Predicted nanobody binding to a Rickettsia bellii phage connector protein, mutation by mutation

The target is a phage gp6-like head-tail connector family protein from Rickettsia bellii, possibly one domain of it. Proteins of this family help join a phage's DNA-filled head to its tail. The binder is a nanobody. Nothing here was measured in a lab: the structures are computed, and each effect was called from how a structure prediction model rated the interface.

Target sequence: MILGLIDAAITAAENFTKLNFISKQIKFVCNIYGKREFLLKYNPVLRILKVTKKFKDQENEITLDDYVIDQNILALTKSLNNEELTVEYISGYDKDNIPHAIKHGIMLHIAEMYDRQAQNCVGLSKEVKNLYLPYRNIRM
Starting nanobody: QVQLVESGGGLVQAGGSLRLSCAASGFTVSDYNMAWYRQAPGKEREWVAAINFITGSTKYADSVKGRFTISRDNAKNTVYLQMNSLKPEDTAVYYCYVYVLGNYWGQGTQVTVSA

A model of the two together, with the target as the first chain:
């Protein structure tokens, strides 16, 4: 079934690159305790939806001047003595942002699997791997 | 490629109005939170206004509340900053900002408010 091949090719690309290509909404919650840098585990960070701080039962949205995002690290511009930081974000790509090399690799991988009888023995070809290598996220 | 181009700055007398435009390309403005910042000579950049793409809610720095309005035109892929009741302390270079897989800033547009 062609839909099954599409899903398998996307999953293989995500596993190889350690990136989400299908967008997901993520809610990241952690305690601040004097820290200024926070790792956002799901990559890439497409967009920030909302960042809030909570002290006791009082929750306030922090402004864009209070933090920066560098790759997958959220860095506070000031020390905050709040108990809890919440970051809501989208990890992945919109259709207009997906790199052409990733799209081509997915299509090529689908074609390679379609030309074979058993999908469970299909690894990534050298050609597909070469398309994905520049996007590989080996670190967090 | 993500690009932001500000326009609409200029010289205006105190009490006057200007509308800044931020023409966006490489992404759809209705899908991303966007903001305006400003930087006066010799001062640090400061946040001015933001719009949340999901809720449509707007937020403003205290210094501009009631005078400035952020809005967008999705058909033109453009974000606006309407600035009313301008004061000499509003004199600055104004920058448009978005996060789309990275931080992006426009080149800025100068606003000068004379007494």
């Amino acid at each position: 079934m062609i839909l099954g091949l599409i899903d398998a090719a996307i999953t293989a690309a995500e596993n190889f690159t350690k990136l989400n290509f299908i967008s997901k909404q993520i809610k990241f919650v952690c305690n601040i305790y004097g820290k200024r840098e926070f790792l956002l585990k799901y990559n890439p960070v497409l967009r920030i939806l909302k960042v809030t701080k909570k002290f006791k039962d009082q929750e306030n949205e922090i402004t864009l001047d209070d933090y920066v995002i560098d790759q997958n690290i959220l860095a506070l511009t000031k020390s905050l003595n709040n108990e809890e930081l919440t970051v809501e974000y989208i990890s992945g790509y919109d259709k207009d942002n997906i790199p052409h090399a990733i799209k081509h690799g997915i299509m090529l991988h689908i074609a390679e699997m379609y030309d074979r009888q058993a999908q469970n023995c299909v690894g990534l070809s050298k050609e597909v791997k070469n398309l994905y290598l520049p996007y590989r996220n080996i670190r967090m | 490629q993500v690009q932001l181009v500000e326009s609409g700055g200029g010289l205006v007398q105190a009490g006057g109005s200007l509308r800044l435009s931020c023409a966006a390309s490489g992404f759809t403005v209705s899908d991303y939170n966007m903001a305006w910042y400003r930087q006066a000579p010799g001062k640090e950049r400061e946040w001015v206004a933001a719009i949340n793409f999901i809720t449509g809610s707007t937020k403003y720095a205290d210094s501009v509340k009631g005078r400035f309005t952020i809005s967008r035109d999705n058909a033109k892929n453009t974000v606006y900053l309407q600035m009313n009741s301008l004061k000499p302390e509003d004199t600055a270079v104004y920058y448009c900002y978005v996060y789309v897989l990275g931080n992006y800033w426009g080149q800025g547009t100068q606003v000068t408010v004379s007494a």

Residues are numbered sequentially along each chain, so nanobody numbers may differ from the usual antibody schemes. The target site is built from strand residues L46 to L49, E61, I69 and D70, with loops around P44, T63 to D65, Q71, Y93 and N97. Greasy side chains (V45, L46, L49, L64, I69) sit among charged ones (R47, E61, D65, D94). In each round, mutations were made to the best design so far, called the parent.

1. The mutation was T28D, in CDR1. The parent's T28 had no steady contact with the target. The variant ranked about level with the parent, which was kept. D28 made no steady contact either, so there was little at the interface for the new charge to change.

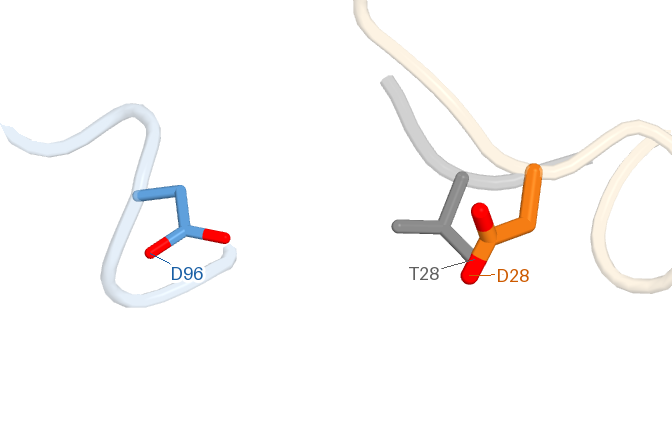
T28D, with the old side chain in gray, the new one in orange and target residue D96 in blue. Dashes in these pictures mark polar contacts in a single prediction; some don't hold up in repeat predictions, and the text doesn't count them.

2. Next came Y99W, in CDR3. Y99 packed against target residues V45 and I69, and its side chain hydrogen-bonded to the backbone of Q71. The variant was a poorer predicted binder, and the parent stayed. The model no longer placed W99 with confidence. Tryptophan is larger than tyrosine, so its bulk may be hard to fit here.

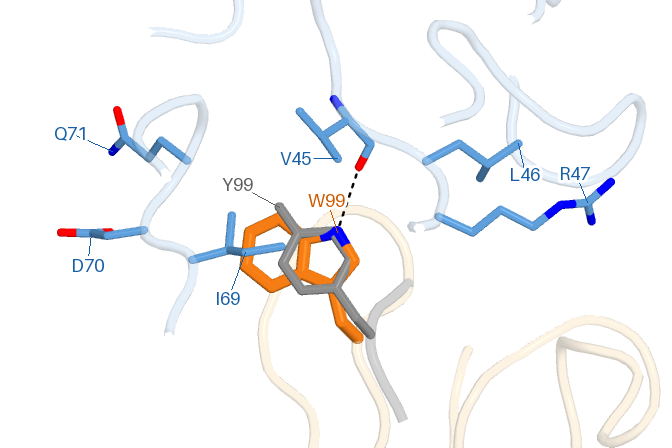
Y99W beside target residues V45, I69 and Q71.

3. Two CDR1 mutations were made together, G26P and Y32D. G26 only grazed the target's N97, while Y32 packed on R47 and hydrogen-bonded to D94. Predicted affinity fell sharply, so neither was carried forward. Neither new residue had a dependable position. D32 gives up an aromatic ring and brings a negative charge towards D94, which may have hurt, but the pair can't be separated.

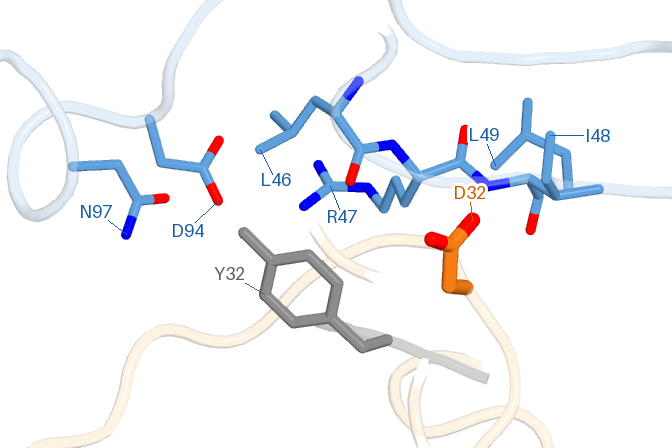
Y32D laid onto the earlier design's pose, near target residues R47 and D94.

4. This round paired Y99R with L101I, both in CDR3. Y99 had the contacts described in round 2. L101 packed on the target's P44, L46, Y93 and N97, and its backbone hydrogen-bonded to that of L46. The double variant ranked far worse, and the parent was retained. The model was unsure where both new residues sat. A positive charge facing V45 and I69 is a plausible problem, though the share due to L101I is unknown.

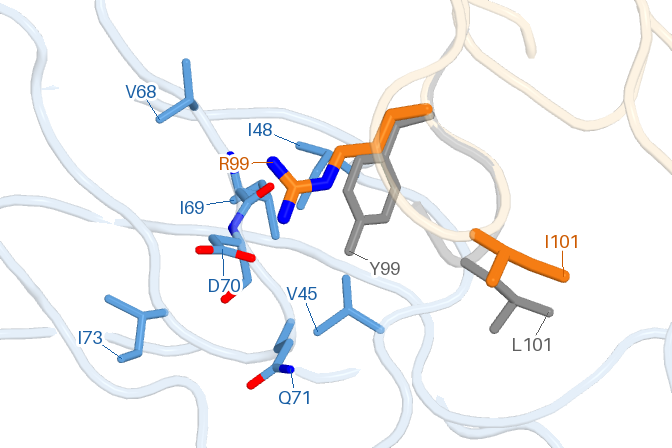
Y99R and L101I laid onto the earlier design's pose, with target residues V45, I69 and Q71 among those drawn.

5. F53V changed a CDR2 residue that packed on the target's L49. The variant was more likely to bind, by the model, and became the new parent. V53 still packed on L49, so the contacts alone don't explain the gain. Perhaps a smaller greasy side chain suits this spot better than a bulky ring.

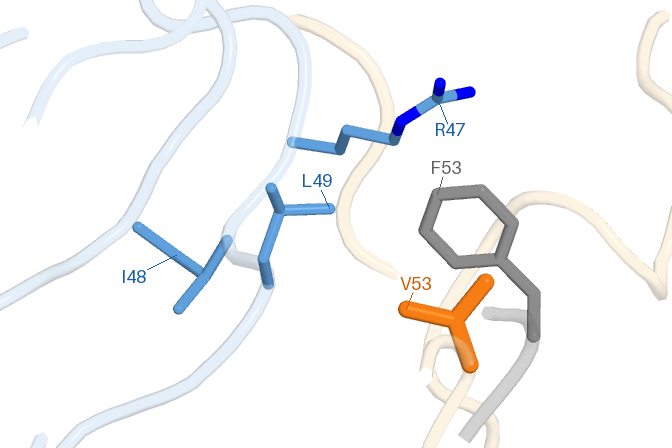
F53V beside target residues R47, I48 and L49.

6. L101D and N103K were made together in CDR3. L101 had the contacts given in round 4, and the side chain of N103 hydrogen-bonded to the backbone of the target's I69. The pair was far less likely to bind, by the model, and was dropped. No trustworthy placement came back for either residue. An acid in place of the leucine that met P44, L46 and Y93 is a likely cost, but the effect of N103K can't be told apart.

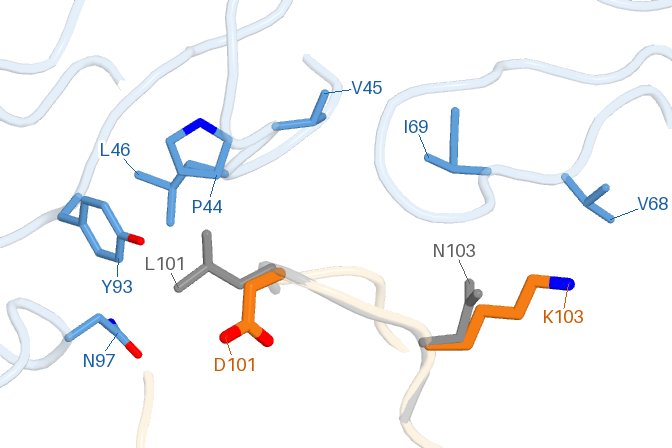
L101D and N103K laid onto the earlier design's pose, near target residues P44, L46, I69 and Y93.

7. I54L was a CDR2 mutation at a residue that packed on L49 of the target. Predicted affinity hardly moved, and the parent stayed. L54 packed on K50 instead of L49. The two side chains are equally greasy and similar in size, which may be why the shift mattered so little.

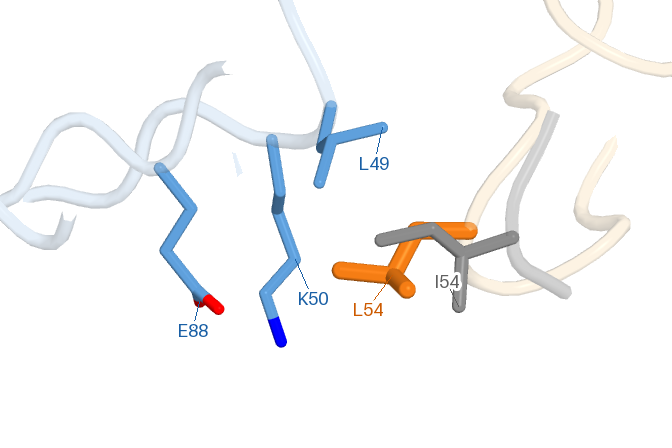
I54L beside target residues L49, K50 and E88.

8. The neighbouring CDR3 mutations Y99S and V100Y were tried together. In this parent, Y99 packed on the target's V45, L46 and I69 and hydrogen-bonded to the backbone of Q71. V100 made only slight contact with L46 and N97. Predicted affinity decreased greatly, and the parent was kept. The model could not settle either new residue. Serine is too small to replace the aromatic packing of Y99, a probable loss, though V100Y may have contributed.

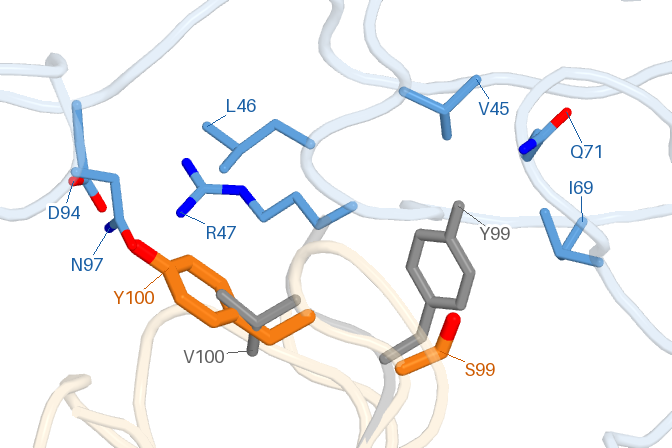
Y99S and V100Y laid onto the earlier design's pose, with target residues V45, L46, I69 and Q71 among those drawn.

9. Y32M returned to CDR1, where Y32 packed on the target's R47 and hydrogen-bonded to D94. The variant ranked worse than the parent and was not carried forward. M32 still packed on R47 but lost the bond to D94. Elsewhere, N33 and Y99 gained hydrogen bonds to the backbones of L49 and V45, and N52 packed on E61. Those gains evidently did not make up for what methionine lacks, probably the polar group that reached D94.

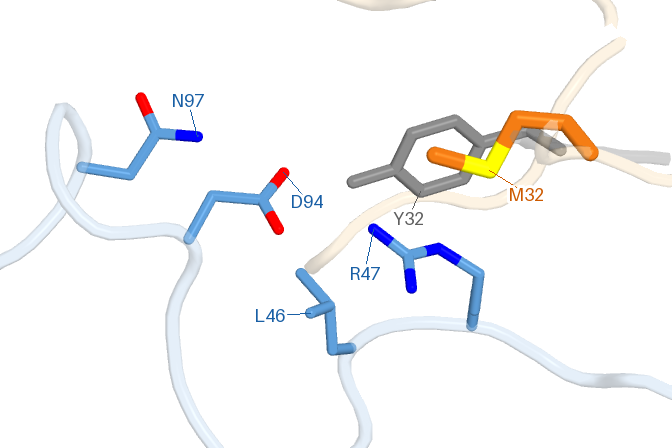
Y32M beside target residues R47 and D94.

10. N52V and I54T were combined in CDR2. N52 hydrogen-bonded to the target's E61, and I54 packed on L49. The pair came out roughly even with the parent, which remained in place. V52 packed on E61 without the hydrogen bond, and T54 kept its contact with L49. That bond may therefore count for little, unless the two mutations offset each other.

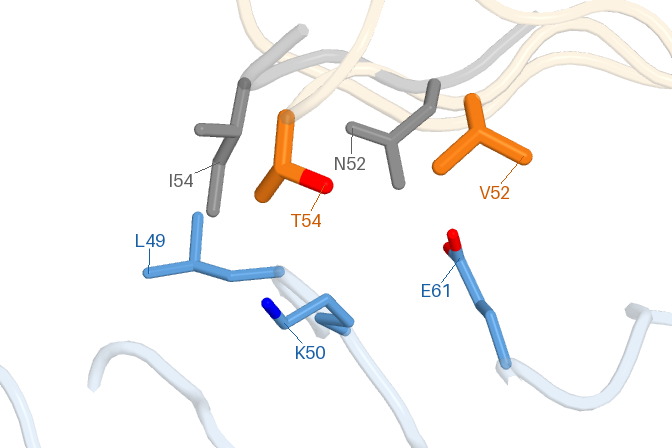
I54T and N52V beside target residues L49, K50 and E61.

11. I54V and T55S followed, also in CDR2. I54 packed on the target's L49, and T55 had no steady contact. Predicted affinity rose, and the double variant became the parent. V54 packed on both L49 and K50, while S55 hydrogen-bonded to E61. The new polar contact may have helped, but the two mutations were never tested apart.

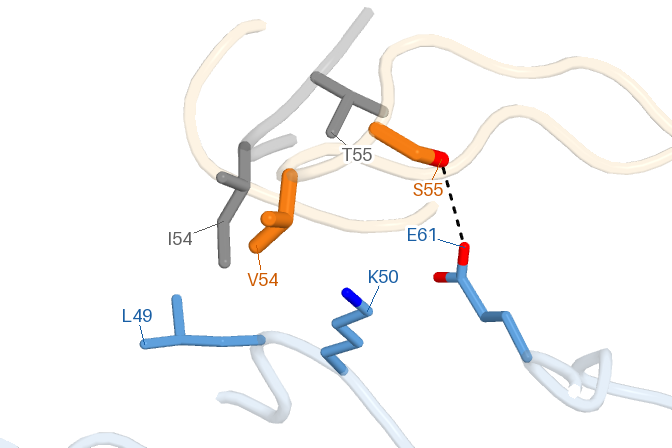
I54V and T55S beside target residues L49, K50 and E61.

12. A35D replaced a small CDR1 residue that packed on the target's L64. The variant was a much poorer predicted binder, so the parent held. D35 had no reliable position. A larger, charged side chain in place of a small greasy one next to a leucine is the likely trouble.

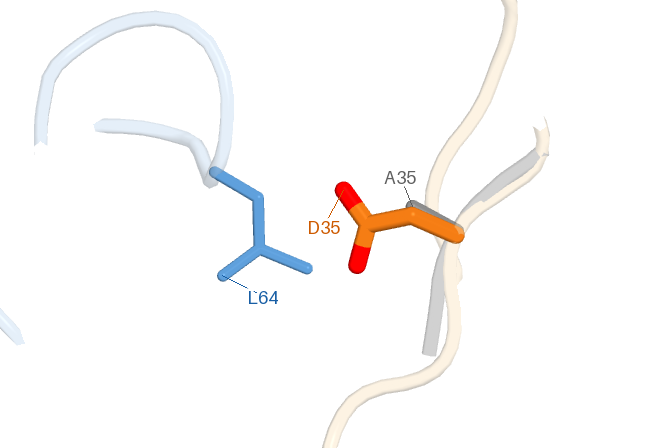
A35D laid onto the earlier design's pose, near target residue L64.

13. V54F altered the valine brought in by round 11, which packed on the target's L49 and K50. The variant was less likely to bind, by the model, and was set aside. F54 still packed on L49 but no longer on K50. The ring's extra bulk may simply be unwelcome here.

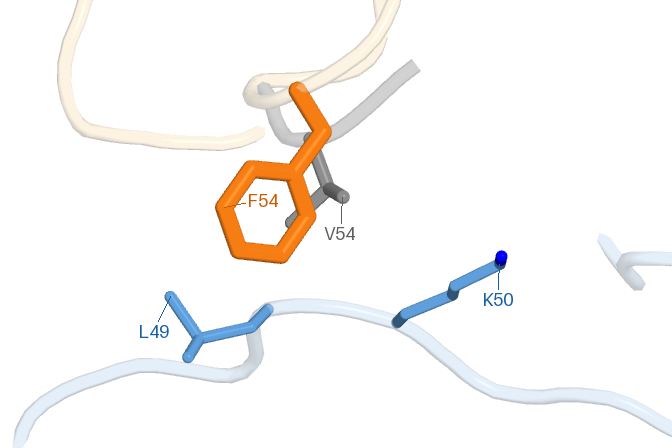
V54F beside target residues L49 and K50.

14. A50Q in CDR2 was joined with Y99F in CDR3. A50 only just met the target's L64. Y99 packed on V45, L46 and I69 and hydrogen-bonded to the backbone of Q71. The double variant was a better predicted binder and became the parent. Q50 packed on T63 and L64 and hydrogen-bonded to the backbone of L64. F99 kept all the packing but lost the bond to Q71. W47 gained contacts with T63 and L64, while Y37 lost its bond to the backbone of L64. Q50's added contacts are a reasonable explanation, but no variant isolated them.

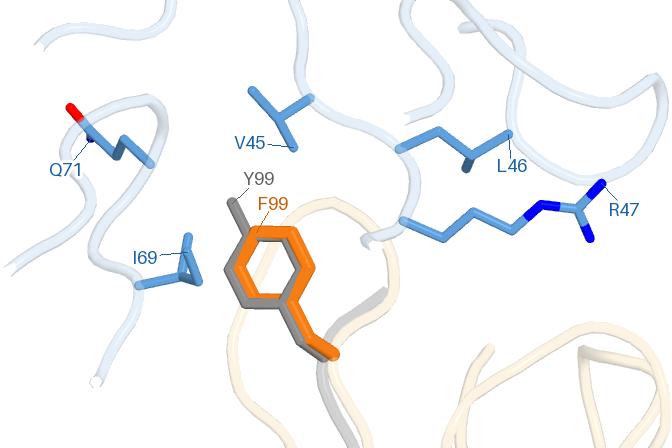
Y99F beside target residues V45, L46, I69 and Q71.

15. D31L removed a CDR1 acid that formed a salt bridge with the target's R47, to which its backbone also hydrogen-bonded. The variant ranked about the same, so the parent, with D31, was left unchanged. L31 kept only the backbone bond. The salt bridge seems to add little in the model, perhaps because charged groups on a surface are already well served by water.

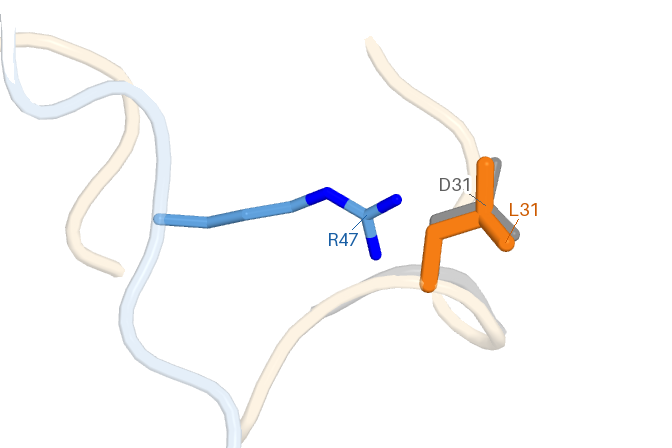
D31L beside target residue R47.

The best design is therefore the parent from round 14, which carries A50Q, F53V, I54V, T55S and Y99F. It ranked far better than the starting nanobody, and its predicted interface is confident.

Final nanobody: QVQLVESGGGLVQAGGSLRLSCAASGFTVSDYNMAWYRQAPGKEREWVAQINVVSGSTKYADSVKGRFTISRDNAKNTVYLQMNSLKPEDTAVYYCYVFVLGNYWGQGTQVTVSA

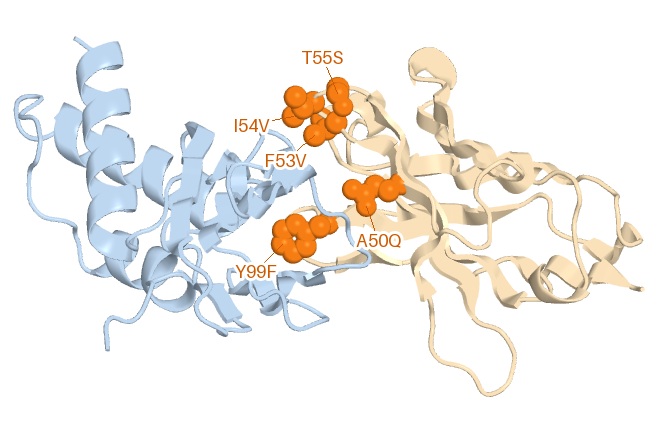
The whole final complex, with the target in pale blue, the nanobody in pale orange and the side chains that differ from the start as orange spheres.

What does this target want from a binder? The predictions favor an aromatic side chain of moderate size at position 99, against V45, L46 and I69. Tyrosine and phenylalanine both served, tryptophan ranked worse, and arginine and serine did badly in pairs. At position 101 they favor keeping leucine against P44, L46 and Y93, since both pairs that changed it fell far. N103 is best kept too, though it was only changed alongside L101.

Around L49, valine at 53 was preferred to phenylalanine. Position 54 tolerated several small or medium side chains but not phenylalanine. Serine at 55 and glutamine at 50, which reach E61 and L64, look useful, but each arrived with a partner. Tyrosine at 32 should stay, to pack on R47 and bond to D94, and position 35 should remain small and uncharged beside L64.

Avoid putting charge against the greasy patches or bulky rings over L49. Expect little from T28D, or from the salt bridge between D31 and R47.